# Fitting a minibinder to Spo0A

How can a small protein cover a surface where greasy side chains sit among positive charges and exposed backbone? Each kind of group makes its own demands, and any polar atom that gives up water needs a new partner. That is the problem posed by this site on the C-terminal domain of the sporulation initiation factor Spo0A from Ruminococcus.

Target sequence: MKQKIEVEIVKTLLNLGIAPNTKGYRYLRDSIFICVTSEEKNLSFNKDIYVRIAKEYNTSEASIERAVRHAIKTGWHRHNDDLAELIFMNTLQSTNDVPTNSVFIYTVAEWTRVNMKEKEENGSSD

The starting binder, a helical protein of 63 residues: MTEDERGREGETDIARVLVENLSLGEQREYEAIVRRNLEQGGIAPEYLDHFLAEYRRIYAAHN

Predicted structure:
């Protein structure tokens, strides 16, 4: 289950234009994973998610924020337009607007959660 | 995080995630997406070369 969630997050980030060789990619993957696997919907973005990531990578929350912002901004211009519109249409005025870090992370996490549930309900070979 | 690392063998390497978890058709699709993201993101060409080398190495080990 955890590996299927990670794979889905990776596929989504790549389709949203994120370059996989950056620290921001790793922070995004892990932040979204925490959101998808947590049963608490009201996780504090800066207090719970970034604290865990900062401890894991032995870095500061400010460094994480900057790296994530950079990854999102640089990737946004090459995203799959159909997928970005599908994922973000209810959270952004226009896909020309680069989402904030929290909007990006929470929205992709919800998409991943819904997408994983649909795969289970459609009865994969398992 | 060490327990999570053991449970997420592919987390440290995008090429490993693609080869170990995706069908061959999906692997080719996502290889193209990774190449595009690295090339258009202004990333140094050496990272693209490193990704392709790792991808081929892991692919050969699994096939």

Every structure and every change in binding here is computed, with nothing measured.

## Helix 1 and the target's loop

Binder Gly10, in helix 1, has no lasting contact with the target. With glycine 10 to asparagine, does the binder hold the target better or worse than at the start?

Result: Better, by prediction, and the substitution is kept. Asn10 hydrogen-bonds to the backbone of target Pro20 and Thr22 and to Arg26, and rests against Tyr25. An amide both donates and accepts hydrogen bonds, which probably suits this polar spot.

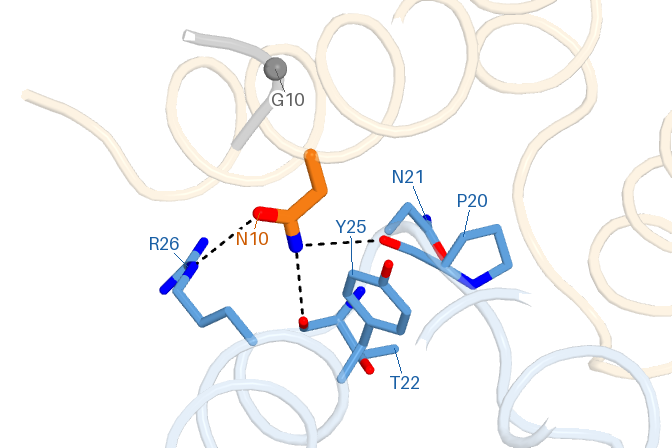
Glycine 10 to asparagine, with the old residue in gray overlaid on the new pose, the new side chain in orange, and target Pro20, Asn21, Thr22, Tyr25 and Arg26 in blue. Throughout, dashed lines are the polar contacts of just the one model drawn; the text counts only contacts that most of the models share.

Binder Arg6 now lies against target Arg26, hydrogen-bonding through its own backbone and bringing like charges close. If we introduce arginine 6 to lysine, what happens?

Result: Predicted binding stays put, so Arg6 remains. Lysine still touches Arg26, and one positive side chain presumably serves much like another.

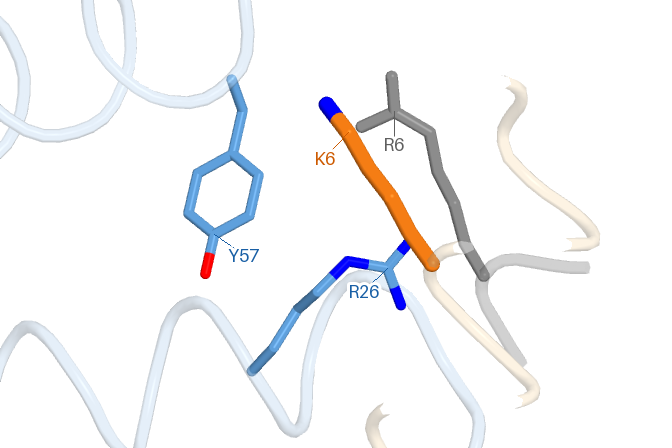
Arginine 6 to lysine, beside target Arg26 and Tyr57.

Binder Glu11 rests against Asn21 in the target's loop. How does glutamate 11 to aspartate look?

Result: Unremarkable, with computed binding about unchanged, and Glu11 stays. The shorter aspartate hardly reaches target Asn21, suggesting that this contact contributes little.

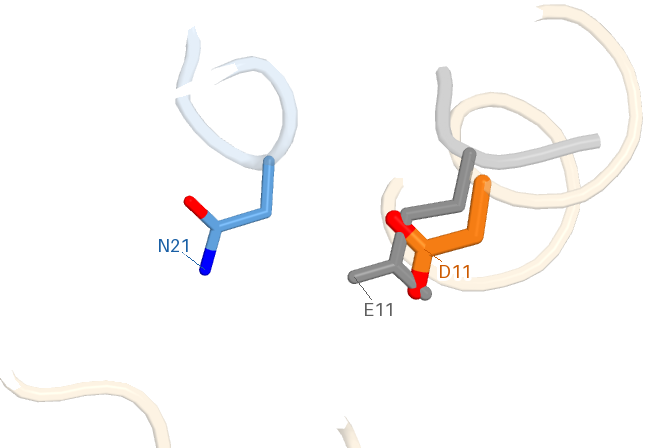
Glutamate 11 to aspartate, near target Asn21.

## Along the target's first helix

Binder Ile33, in helix 2, sits against target Leu14. Is the isoleucine 33 to methionine mutant a stronger or weaker binder than the best design so far?

Result: Much weaker, as modelled, and it is dropped. The mutant cannot be placed reliably on the target. Perhaps flexible methionine cannot reproduce the fit of compact, branched isoleucine.

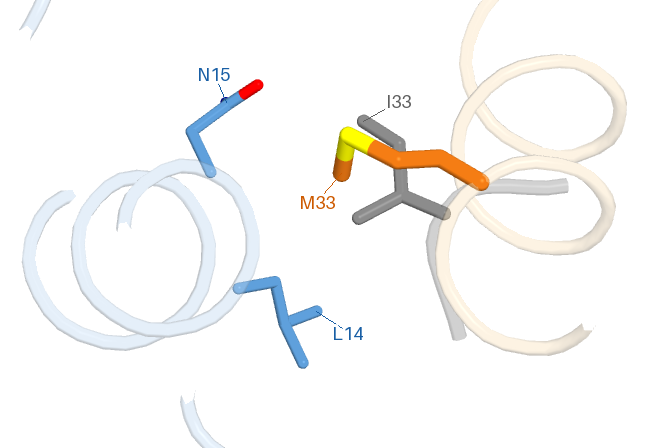
Isoleucine 33 to methionine, overlaid on the earlier pose with target Leu14 and Asn15.

On the same helix, binder Glu26 forms a salt bridge with target Lys11. Does glutamate 26 to serine leave the binder with a better or worse grip on the target?

Result: Far worse in the prediction, so Glu26 stays. No trustworthy pose emerges, but short, neutral serine cannot form a salt bridge, which is the likely cost.

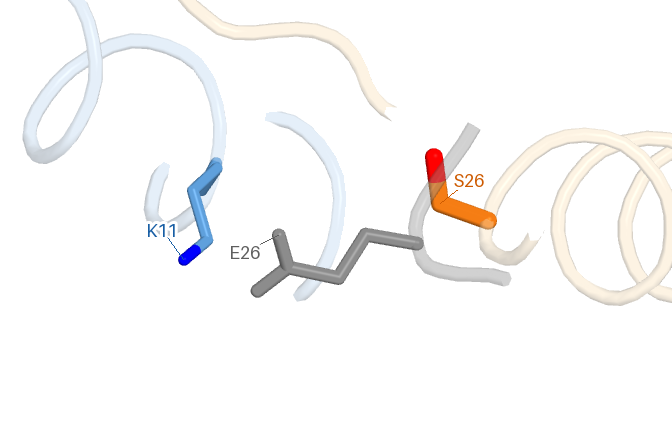
Glutamate 26 to serine, overlaid on the earlier pose with target Lys11.

Binder Ile14, in helix 1, nestles against target Pro20 and Tyr25. What happens with isoleucine 14 to asparagine?

Result: Predicted binding falls sharply, and the mutant is discarded. Its placement is uncertain, though a polar amide is plausibly a poor partner for those rings.

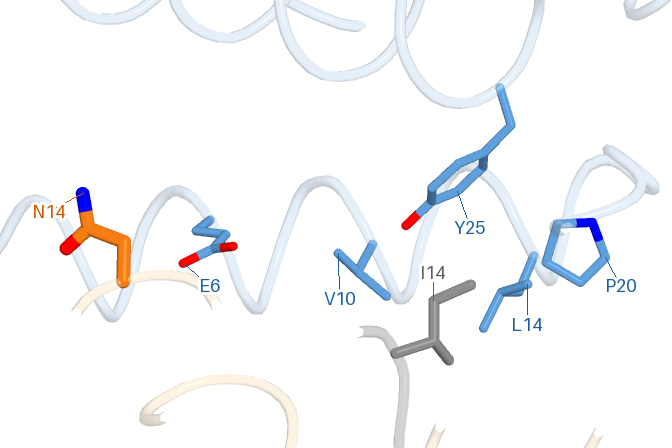
Isoleucine 14 to asparagine, overlaid on the earlier pose with target Glu6, Val10, Leu14, Pro20 and Tyr25.

The binder's own Asn21, at the end of helix 1, hydrogen-bonds to target Gln3 and touches Val7. How does asparagine 21 to serine look?

Result: Poor; modelled binding deteriorates, and asparagine stays. The pose is unreliable, so we can only infer that serine is too short to reach these partners.

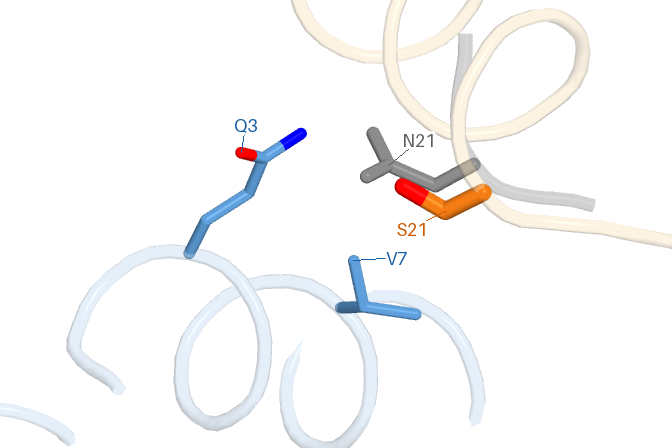
Asparagine 21 to serine, beside target Gln3 and Val7.

Binder Tyr30, in helix 2, lies across target Lys11 and Leu14 and hydrogen-bonds to Asn15. Is the tyrosine 30 to glutamate mutant stronger or weaker?

Result: Much weaker by prediction, so Tyr30 remains. There is no dependable pose to inspect. A negative charge near Lys11 apparently cannot replace the ring's broad surface.

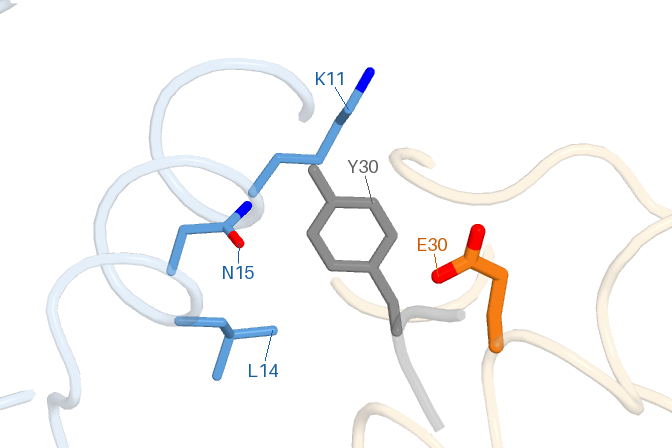
Tyrosine 30 to glutamate, overlaid on the earlier pose with target Lys11, Leu14 and Asn15.

## The basic patch and the neighboring loop

Recall binder Arg6, lying against target Arg26 with a backbone hydrogen bond to it. After arginine 6 to methionine, does the mutant bind better or worse than the best design so far?

Result: Far better, as computed, and the substitution is kept. Met6 contacts target Lys23, Arg26 and Tyr57, while binder Glu9 gains a salt bridge to Arg26. Methionine probably relieves repulsion while fitting against the tyrosine ring and the hydrocarbon stems of the basic residues.

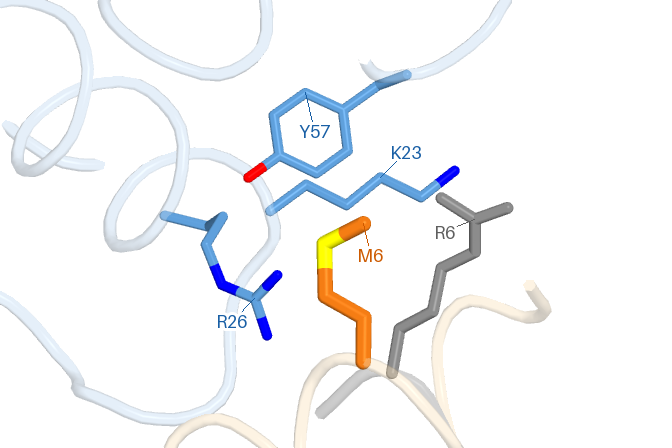
Arginine 6 to methionine, among target Lys23, Arg26 and Tyr57.

Ile43, in a binder loop, leans on target Asn21. Suppose we introduce isoleucine 43 to alanine: what happens?

Result: Predicted binding increases, and alanine is carried forward. Ala43 only grazes target Asn21, and binder Asn37 loses a hydrogen bond to target Arg78. These contacts do not explain the gain, though less bulk may ease crowding.

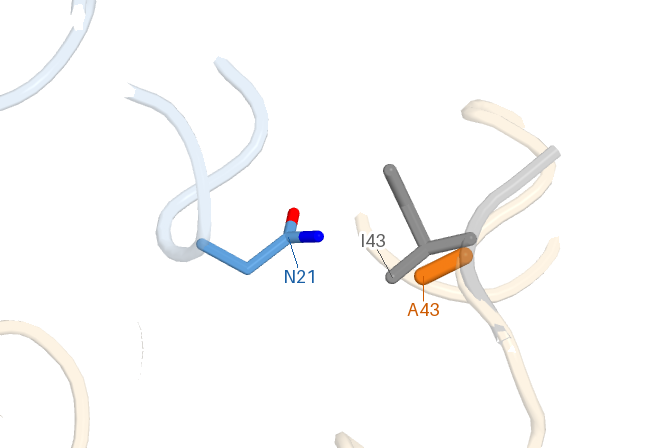
Isoleucine 43 to alanine, near target Asn21.

Binder Met6 touches target Tyr57 and the positively charged Lys23 and Arg26. How does methionine 6 to glutamate look?

Result: Very poor; computed binding deteriorates greatly, and Met6 stays. Glu6 touches only Lys23, and binder Ile14 loses target Val10 and Leu14. Nonpolar contact seems to matter more here than opposite charge.

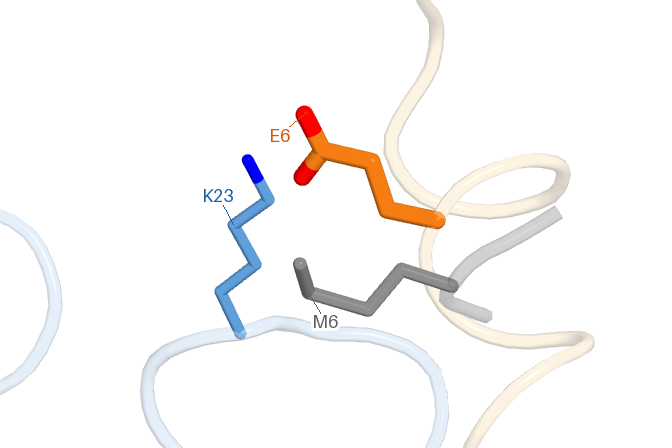
Methionine 6 to glutamate, with the old binder overlaid on the new pose beside target Lys23.

Binder Leu38, in helix 2, meets target Pro20 and Asn21. Is the leucine 38 to phenylalanine mutant stronger or weaker?

Result: Much weaker in the model, so leucine remains. Phe38 keeps both partners, but binder Ile14 loses target Leu14 and binder Asn37 loses its packing against target Ile18. Despite some new contacts elsewhere, the ring may wedge its neighbors out of place.

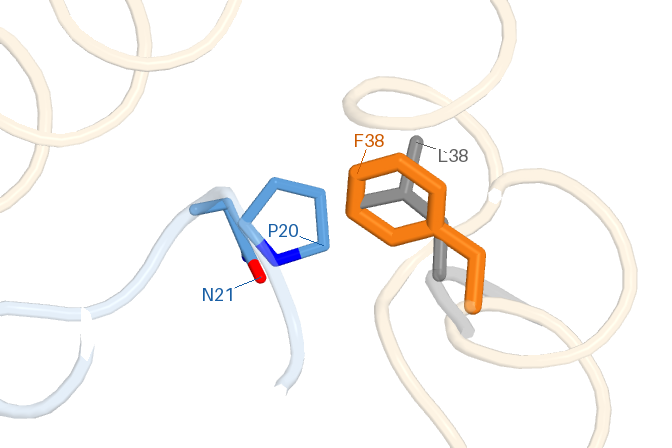
Leucine 38 to phenylalanine, against target Pro20 and Asn21.

Binder Ala43 scarcely reaches target Asn21. Does alanine 43 to leucine leave the binder holding the target better or worse?

Result: Worse, by prediction, and alanine stays. Leucine restores the contact with target Asn21, but binder Ile14 parts from target Leu14. With both isoleucine and leucine trailing alanine, space here is probably tight.

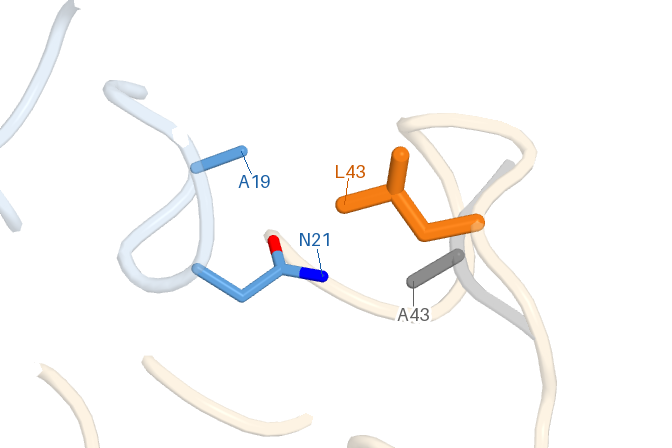
Alanine 43 to leucine, near target Ala19 and Asn21.

In the best design so far, binder Glu11 just brushes target Asn21. What happens with glutamate 11 to leucine?

Result: Modelled binding increases, and the substitution is kept. Leu11 settles against target Pro20, whose nonpolar ring likely suits leucine better than either acidic side chain.

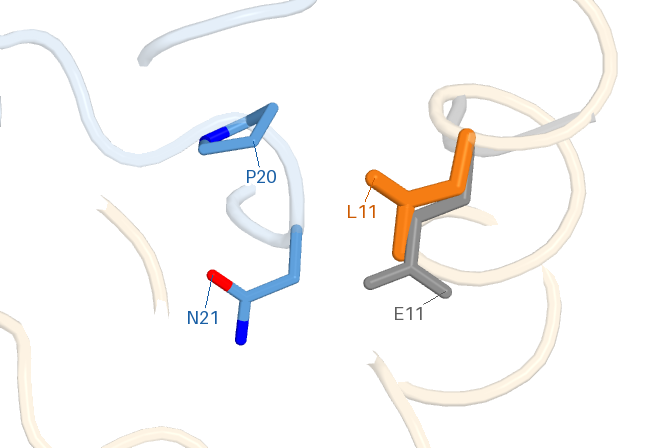
Glutamate 11 to leucine, beside target Pro20 and Asn21.

With binder Leu11 resting on target Pro20, how does leucine 11 to phenylalanine look?

Result: Poor; predicted binding declines, so Leu11 remains. Phe11 touches target Pro20 and Asn21, and binder Asp13 gains a salt bridge to target Arg26, yet binder Ile14 again loses target Leu14. The larger ring may disturb the packing nearby.

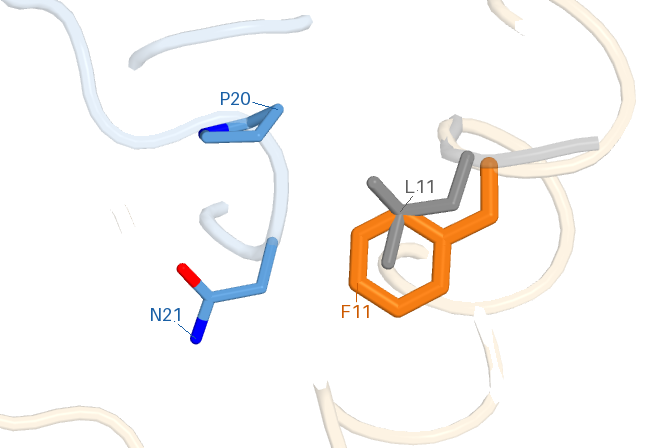
Leucine 11 to phenylalanine, beside target Pro20 and Asn21.

## The rim near target Gln3

Binder Asn21 hydrogen-bonds to target Gln3 and touches Val7. Is the asparagine 21 to tyrosine mutant stronger or weaker?

Result: Neither; it is predicted to be about on par, and asparagine stays. Tyrosine gives up the hydrogen bond but lies against both residues. Its broad surface may compensate in a way that serine's cannot.

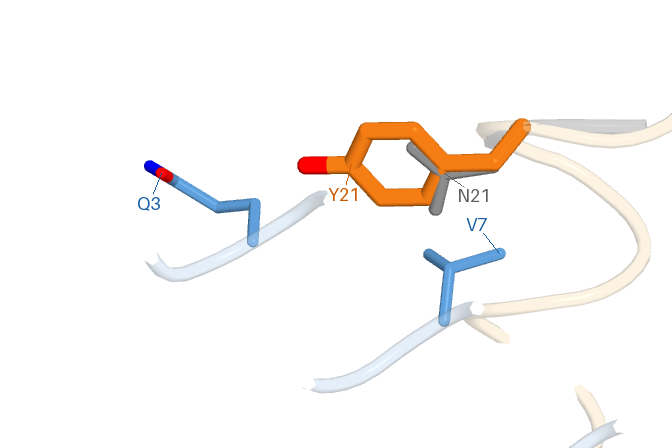
Asparagine 21 to tyrosine, beside target Gln3 and Val7.

## The whole interface

The best design overall carries glycine 10 to asparagine, arginine 6 to methionine, isoleucine 43 to alanine and glutamate 11 to leucine. It is predicted to bind far better than the starting design, with a confidently modelled interface.

Its sequence: MTEDEMGRENLTDIARVLVENLSLGEQREYEAIVRRNLEQGGAAPEYLDHFLAEYRRIYAAHN

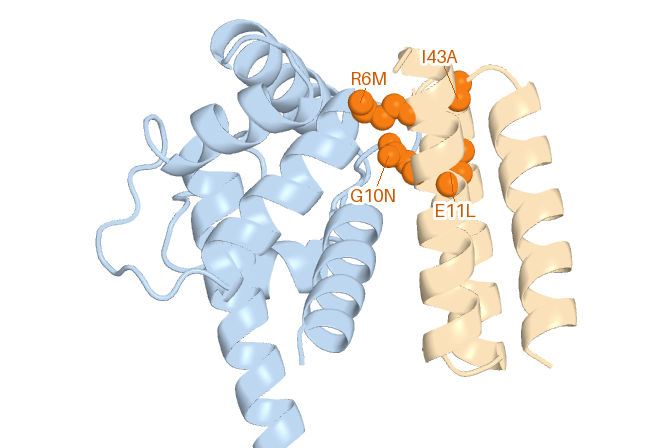
The final complex, with the target in pale blue, the binder in pale orange and the side chains that differ from the start as orange spheres.

So what does this target want? The predictions favor a nonpolar center, with binder Leu11, Ile14, Tyr30, Ile33 and Leu38 covering the surface around target Leu14 and Pro20. Around it they favor matched polar groups: binder Asn10 for the backbone of the target's loop, and binder Glu26 for target Lys11. Binder position 6 does best with uncharged methionine despite its basic surroundings, position 43 with small alanine, and position 21 with a side chain long enough to reach target Gln3 and Val7.

The predictions disfavor either charge at binder position 6, the polar replacements tried at 14 and 30, serine at 21 or 26, and methionine at 33. They also warn against extra bulk at 11, 38 and 43, where a larger side chain can add contacts and still lower the expected affinity.